Mutating a minibinder against a MaoC-like domain-containing protein

The target is a MaoC-like domain-containing protein from Ferroacidibacillus organovorans.

Target sequence: MSLAYQIGDSLPRLERGPIQADMLTRYAQISGDFNPIHLDEKAANAAGLNGVIAHGMLSMAYAGSMLTQAFGDAGELVDFTVRFRGMVHLGDLVTCEGTVTNIVASDDGKIATIAVSVKTNHQDIAIKGTANVRLKEDVAR

Starting binder sequence: NKILSTRRYKIKLKDGRRALLTIIISIDDDDDDVIIIRISITPANDDDEVDKPMSKFARVVYYYIIN

In silico complex, binder last:
Amino acid sequence: MSLAYQIGDSLPRLERGPIQADMLTRYAQISGDFNPIHLDEKAANAAGLNGVIAHGMLSMAYAGSMLTQAFGDAGELVDFTVRFRGMVHLGDLVTCEGTVTNIVASDDGKIATIAVSVKTNHQDIAIKGTANVRLKEDVAR
Amino acid sequence: NKILSTRRYKIKLKDGRRALLTIIISIDDDDDDVIIIRISITPANDDDEVDKPMSKFARVVYYYIIN
Repeated sequence: MSLAYQIGDSLPRLERGPIQADMLTRYAQISGDFNPIHLDEKAANAAGLNGVIAHGMLSMAYAGSMLTQAFGDAGELVDFTVRFRGMVHLGDLVTCEGTVTNIVASDDGKIATIAVSVKTNHQDIAIKGTANVRLKEDVAR
Repeated sequence: NKILSTRRYKIKLKDGRRALLTIIISIDDDDDDVIIIRISITPANDDDEVDKPMSKFARVVYYYIIN
């Protein structure tokens, strides 16, 4: 594939935040997830958390955006699996990173495997995951 | 992994192909505190059973992660 990605390459990093309350309210409206631990400090504290936390799917969505921006029309997501390892709080900065760990040929072209992480500005890991992306043949190099 | 939810939706990719979006939410067998989400996109089959209209949750997956 002539897309310039090789095993060991890093994708362009994607940064988001600081996480603000209006972002979480908007995400709740879009997603239908109104769990008060994301919206109400008293509710989050009563649940044993230290303040409001962002929706886990918001972090996964940011990681998905990193993949889409990195591959654009040259790649097609086959699968994306994440483990939620930690929480993201109001005020956190979030950094998404991806590394190409494997590229294999298949009948449908090449499949790139991407190790994905989402970290906070405290170096806490919110997400660890893996994506497989089908690389389309470039018609005109 | 202990599966909590499986949802399947027929979607249209940017190039017009029809595909099956499968979303699986599970708990790690080794750590009950770890939630796992797997999203996969496979060719659609006319016989595929699919969930009703796409939920707002599934639209987030479709909008932010797939398209």

Every structure and binding outcome here is a prediction, with no experimental measurement behind it.

1. The I37L mutant was predicted to bind on par with the running best, at this point the starting design. From the binder's third strand, leucine packed against target M57, M60 and F84 and kept the backbone hydrogen bond to target V82, just as isoleucine had. This hydrophobic patch apparently accepted either shape, and I37 stayed.

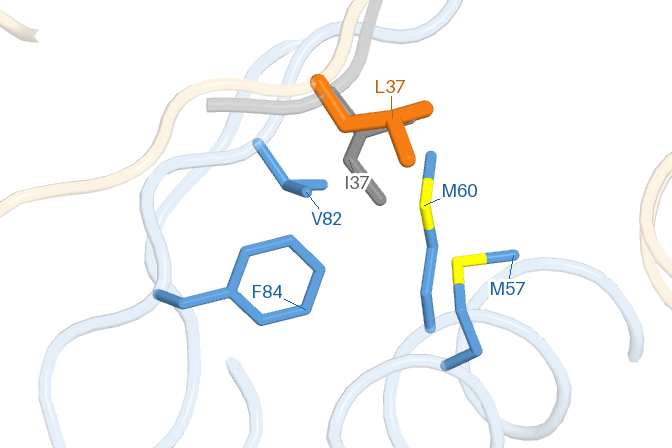
Binder mutation I37L beside target M57, M60, V82 and F84, with the old side chain gray, the new one orange and target residues blue. Dashes in these pictures mark polar contacts in a single prediction; the text follows the consensus of the predictions, so the two can differ.

2. Together, I36E and I39H rendered the binder far less potent in the prediction. In the binder's third strand, I36 had rested against target R83, while I39 had packed on target M60 and paired backbones with target F80. The mutant could not be placed reliably on the target. Burying a polar histidine against methionine may have been costly, but this pair alone could not apportion the blame.

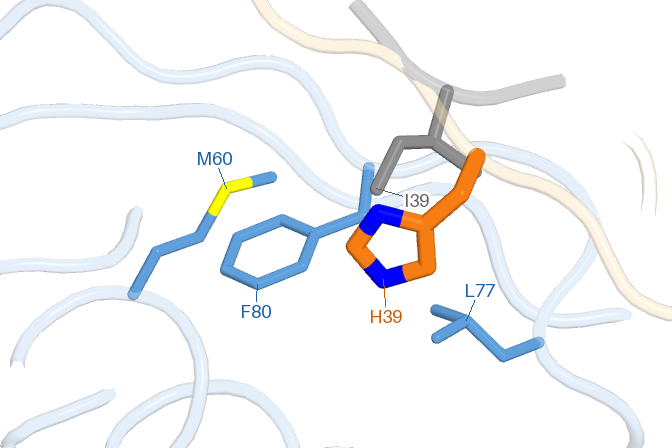
Binder mutation I39H with target M60, L77 and F80.

3. Following K56S, the complex showed essentially unchanged predicted binding. Serine in the binder's helix touched target S31 as lysine had, suggesting that neither length nor charge mattered much there. New contacts from binder I39 to target F80 and binder S40 to target D79 brought no evident benefit, and K56 stayed.

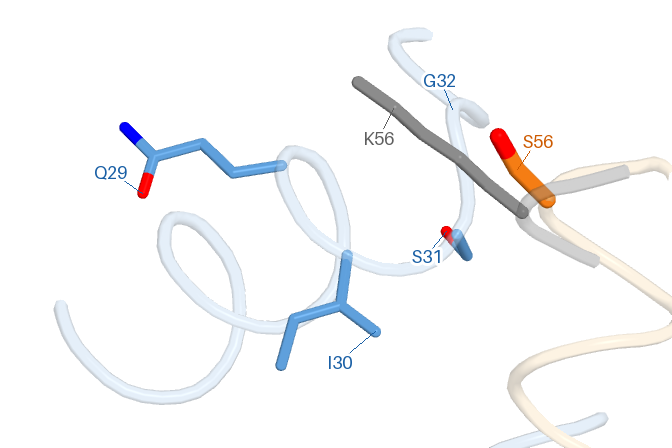
Binder mutation K56S with target Q29, I30, S31 and G32.

4. F57D did essentially nothing to predicted binding. Aspartate lay against target M57 as phenylalanine had, so the ring seemed dispensable. Nearby, binder V60 traded target I30 for M57, while binder K56 reached target D33 and binder I39 reached target F80. The mutation was not kept.

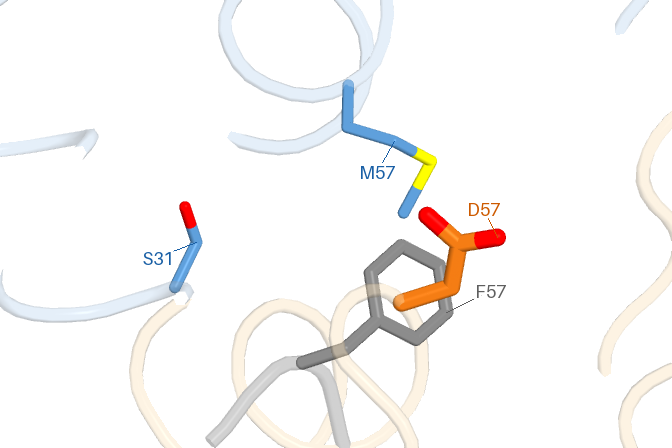
Binder mutation F57D with target S31 and M57.

5. For the mutant carrying D15K and I65H, computed binding was weaker than that of the running best. The binder's loop residue D15 had only grazed target K136, and lysine made no lasting contact. At the end of the binder's helix, I65 had packed against target M60, A61 and F80. Histidine hydrogen-bonded to the backbone of target M57 and A61 but lost F80, and target L77 passed from binder I41 to I66. A polar ring in this greasy site was the likelier cause, though neither mutation was tested alone.

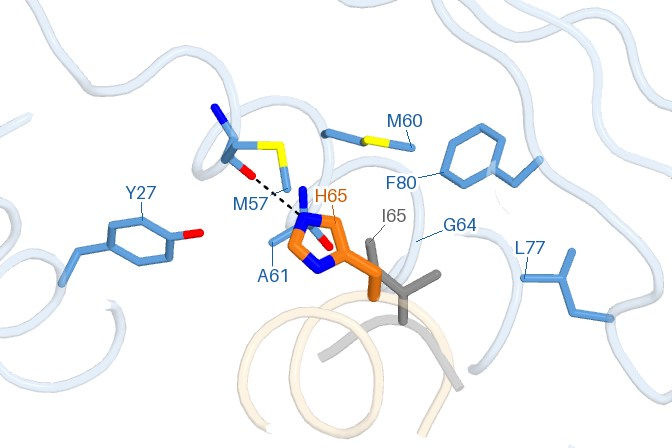
Binder mutation I65H with target Y27, M57, M60, A61, G64, L77 and F80.

6. K56S with I65F left the binder neither more nor less potent in the model. Serine again touched target S31. Phenylalanine kept isoleucine's contacts with target M60, A61 and F80 and extended to G64 and L77. The site evidently had room for a nonpolar ring, but the wider contact earned nothing, and neither mutation was kept.

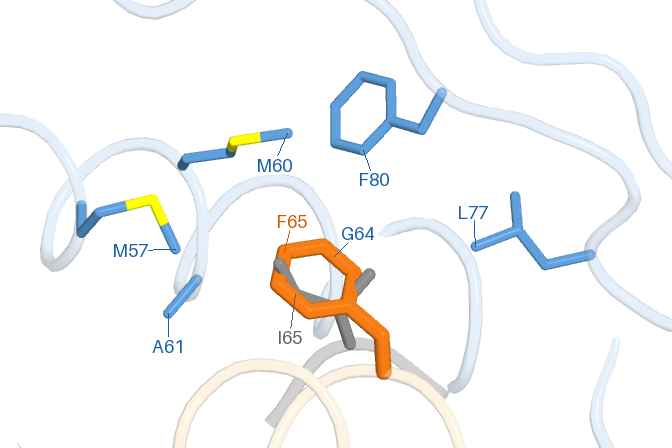
Binder mutation I65F with target M57, M60, A61, G64, L77 and F80.

7. After I36V, modelled binding was about the same. Valine packed on target R83 as isoleucine had. Both are beta-branched and well suited to a strand, and the extra carbon of isoleucine seemed to contribute little. The running best was unchanged.

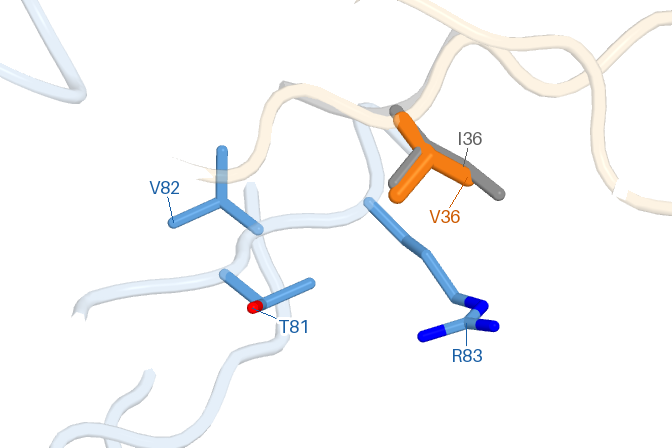
Binder mutation I36V with target T81, V82 and R83.

8. What I36W did to predicted binding was reduce it. Tryptophan spread beyond target R83 onto T81 and V82, but binder D28 lost its salt bridge to R83 and binder I65 lost target M60. In the binder's helix, Y63 gained target I30, and Y64 gained target Y27 and a backbone hydrogen bond to target S65. The bulky ring may have displaced better interactions than it created.

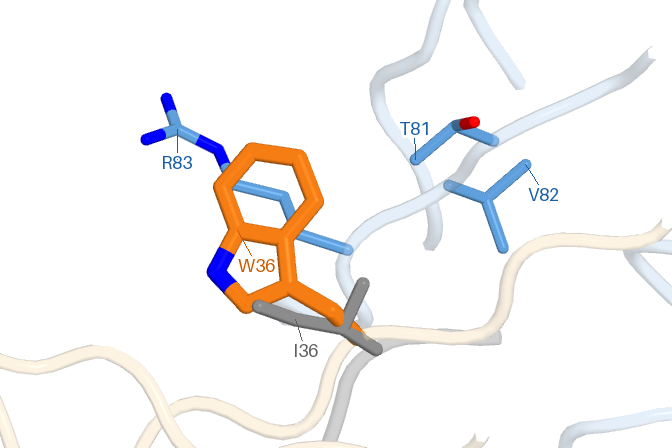
Binder mutation I36W with target T81, V82 and R83.

9. The R38L mutant was expected to bind more weakly than the running best. From the binder's third strand, arginine had packed on target D79 and T81, forming a salt bridge with the former and a hydrogen bond with the latter. Leucine retained only the packing on T81. This polar face of the target strand probably favored a partner able to hydrogen-bond.

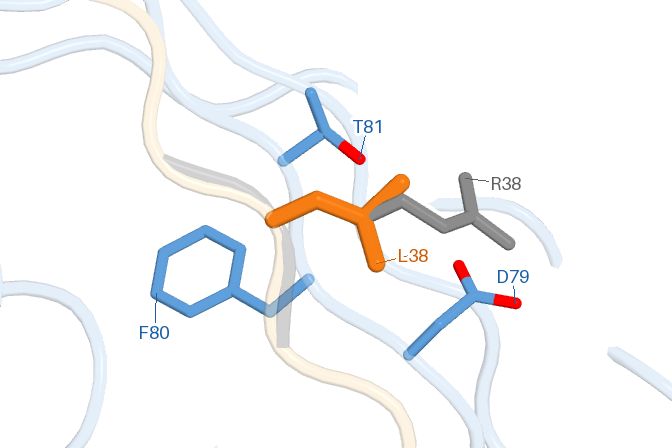
Binder mutation R38L with target D79, F80 and T81.

10. Y64F made the binder more potent, as predicted binding went. Tyrosine in the binder's helix had packed on target A61, whereas phenylalanine lay against target I30, a contact that binder V60 gave up. Removing the hydroxyl plausibly let the ring settle against a more hydrophobic neighbor. This mutant became the running best.

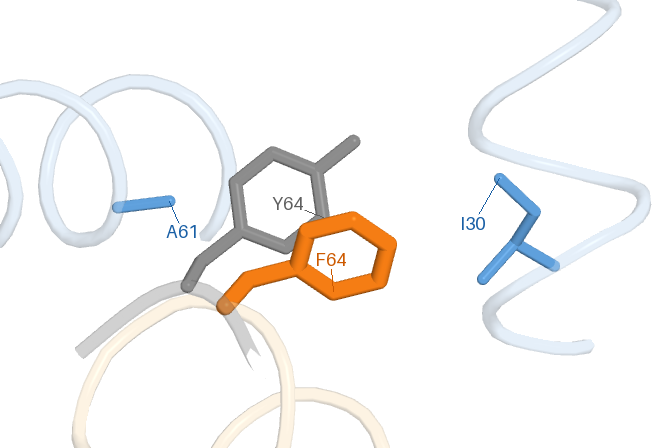
Binder mutation Y64F with target I30 and A61.

11. Following I36E and F64Y, the complex showed impaired predicted binding. The restored tyrosine returned from target I30 to A61, undoing the previous gain, which might by itself explain the decline. Glutamate packed on target T81 and R83 without forming a salt bridge, and binder D28 also leaned on R83. Since this mutant was the starting design plus I36E and still docked, I39H was probably what had upset the second mutant.

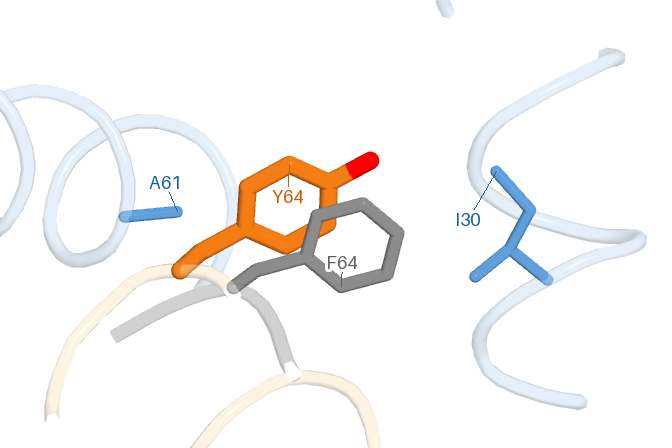
Binder mutation F64Y with target I30 and A61.

12. The combination of I36L and S40L reduced computed binding. Leucine 36 kept the contact with target R83. Further along the same binder strand, S40 had only brushed target V78 and D79, whereas leucine packed on D79. Binder R38 regained its salt bridge to D79, absent in the running best, to no avail. A greasy group beside the carboxylate, or the loss of beta-branching at position 36, could have been responsible.

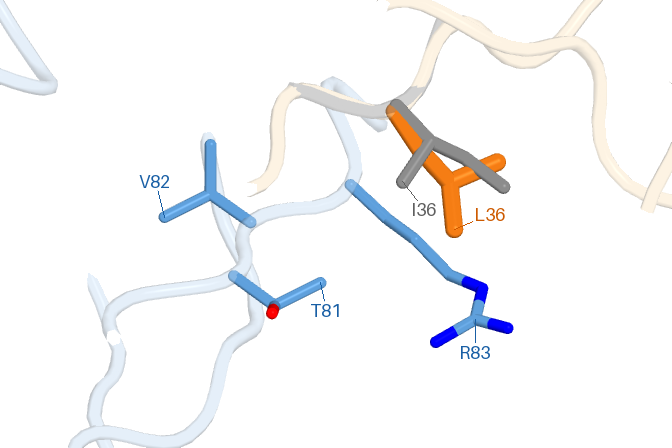
Binder mutation I36L with target T81, V82 and R83.

13. The predicted binding of the R38H mutant was on par with that of the running best. In that design, arginine only packed on target T81, while histidine packed on D79 and T81 and hydrogen-bonded to T81. Set beside R38L, this suggested that polarity mattered more here than a full positive charge. R38 stayed.

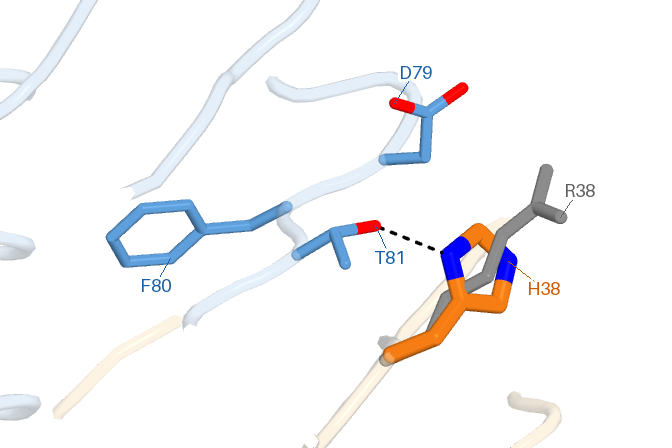
Binder mutation R38H with target D79, F80 and T81.

14. I37Y with K56S rendered the binder less potent in the model. Tyrosine kept isoleucine's contacts with target M60, V82 and F84 and added M57, while serine still touched target S31. Binder R38 recovered its salt bridge to target D79, but binder I65 lost target F80. K56S had been neutral earlier, so the likelier cause was a tyrosine too large or polar for a site that had accepted leucine.

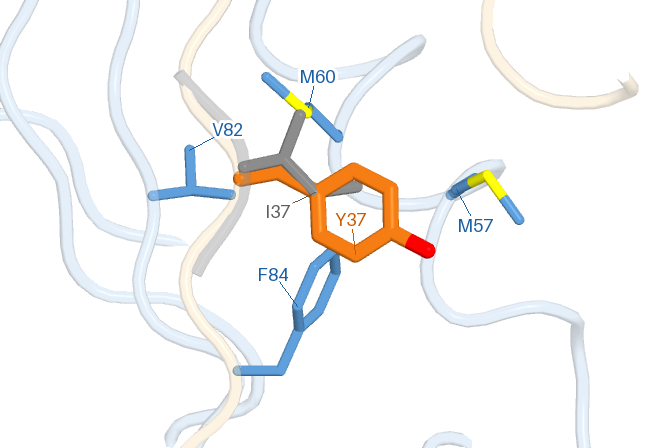
Binder mutation I37Y with target M57, M60, V82 and F84.

15. With V60F, the complex showed improved predicted binding. Valine in the binder's helix had touched target Y27 and S31. Phenylalanine kept Y27, left S31 and reached M57 and A61, apparently filling hydrophobic space that valine could not. On the binder's strand, R38 packed and formed a salt bridge with target D79, and S40 hydrogen-bonded to it. The running best now carried F60 and F64.

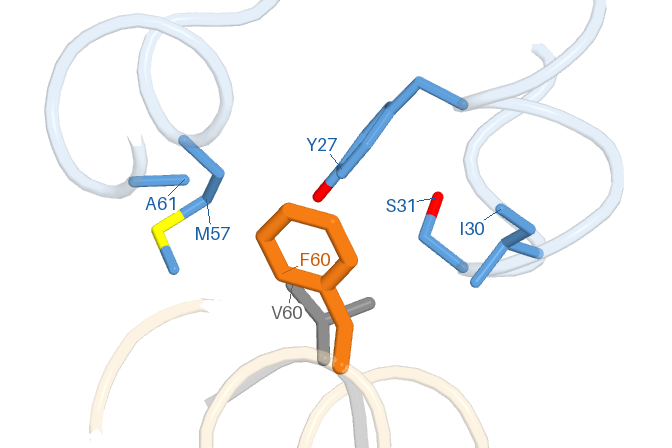
Binder mutation V60F with target Y27, I30, S31, M57 and A61.

16. The effect of Y62K on modelled binding was essentially nil. Neither tyrosine nor lysine at this position in the binder's helix made a persistent contact with the target, which fitted the indifference to so different a side chain. Y62 stayed.

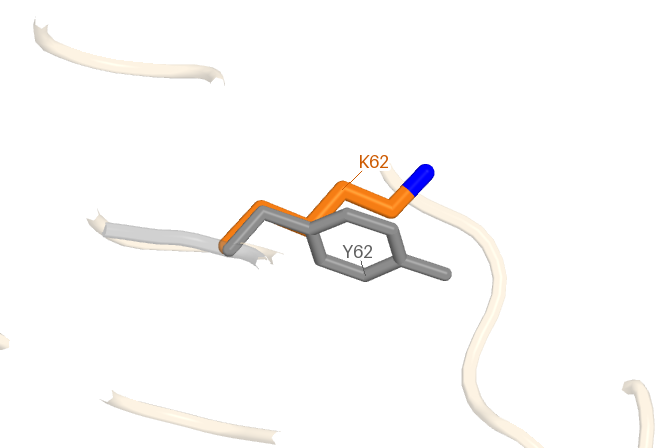
Binder mutation Y62K, with no target residue near enough to draw.

17. The mutant with D32P and S40N was predicted to bind more strongly than the running best. Position 32, in a binder loop, stayed clear of the target before and after. Asparagine hydrogen-bonded to target D79 as serine had, and binder I41 gained packing on target V78. These small differences hardly explained the gain. Proline might have stiffened the loop, or asparagine fitted D79 better, but the two were never separated. Both were carried forward.

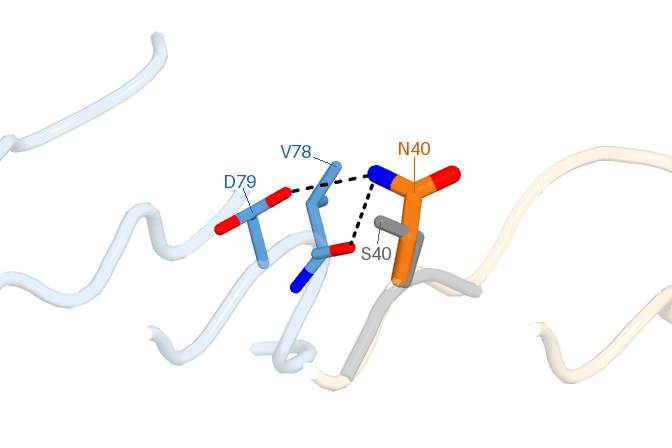
Binder mutation S40N with target V78 and D79.

18. D28E made the binder neither more nor less potent in the prediction. Aspartate in this binder loop had formed a salt bridge with target R83, and the longer glutamate bridged to both R83 and R85. The added pairing may have been too exposed to solvent to count for much, and D28 stayed.

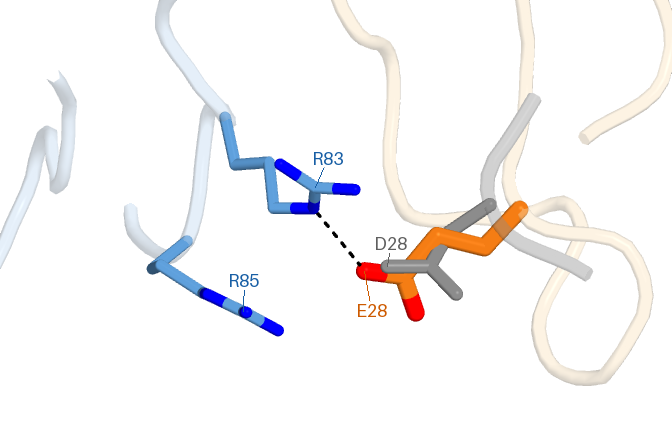
Binder mutation D28E with target R83 and R85.

The best design overall was the seventeenth mutant, carrying D32P, S40N, V60F and Y64F. It was predicted to bind far better than the starting design, with a confidently modelled interface.

Final binder sequence: NKILSTRRYKIKLKDGRRALLTIIISIDDDDPDVIIIRINITPANDDDEVDKPMSKFARFVYYFIIN

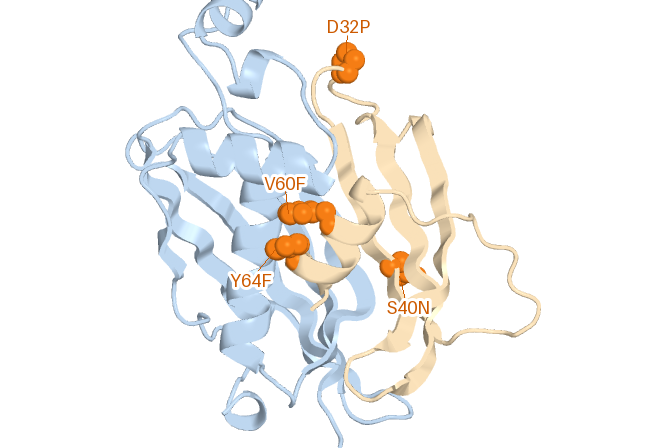
The final complex, with the target pale blue, the binder pale orange and side chains that differ from the start as orange spheres.

The predictions favored a binder strand whose residues 35, 37, 39 and 41 paired backbones with target F84, V82, F80 and V78. On its hydrophobic face, they favored isoleucine or leucine at 37 and isoleucine at 39, against target M60 and its neighbors. On the other face, they favored isoleucine or valine at 36, arginine or histidine at 38 and a hydrogen-bonding residue at 40, along target R83, T81 and D79. Binder R17 and D28 flanked this with salt bridges to target E76 and R83.

In the binder's helix, the clearest predicted gains came from phenylalanines at 60 and 64, covering target Y27, I30, M57 and A61. Position 65 suited isoleucine or phenylalanine, while 56, 57 and 62 tolerated the substitutions tried. The predictions argued against tryptophan at 36 and leucine at 38 and, less firmly because they came in pairs, against tyrosine at 37, leucine at 40 and histidine at 39 or 65.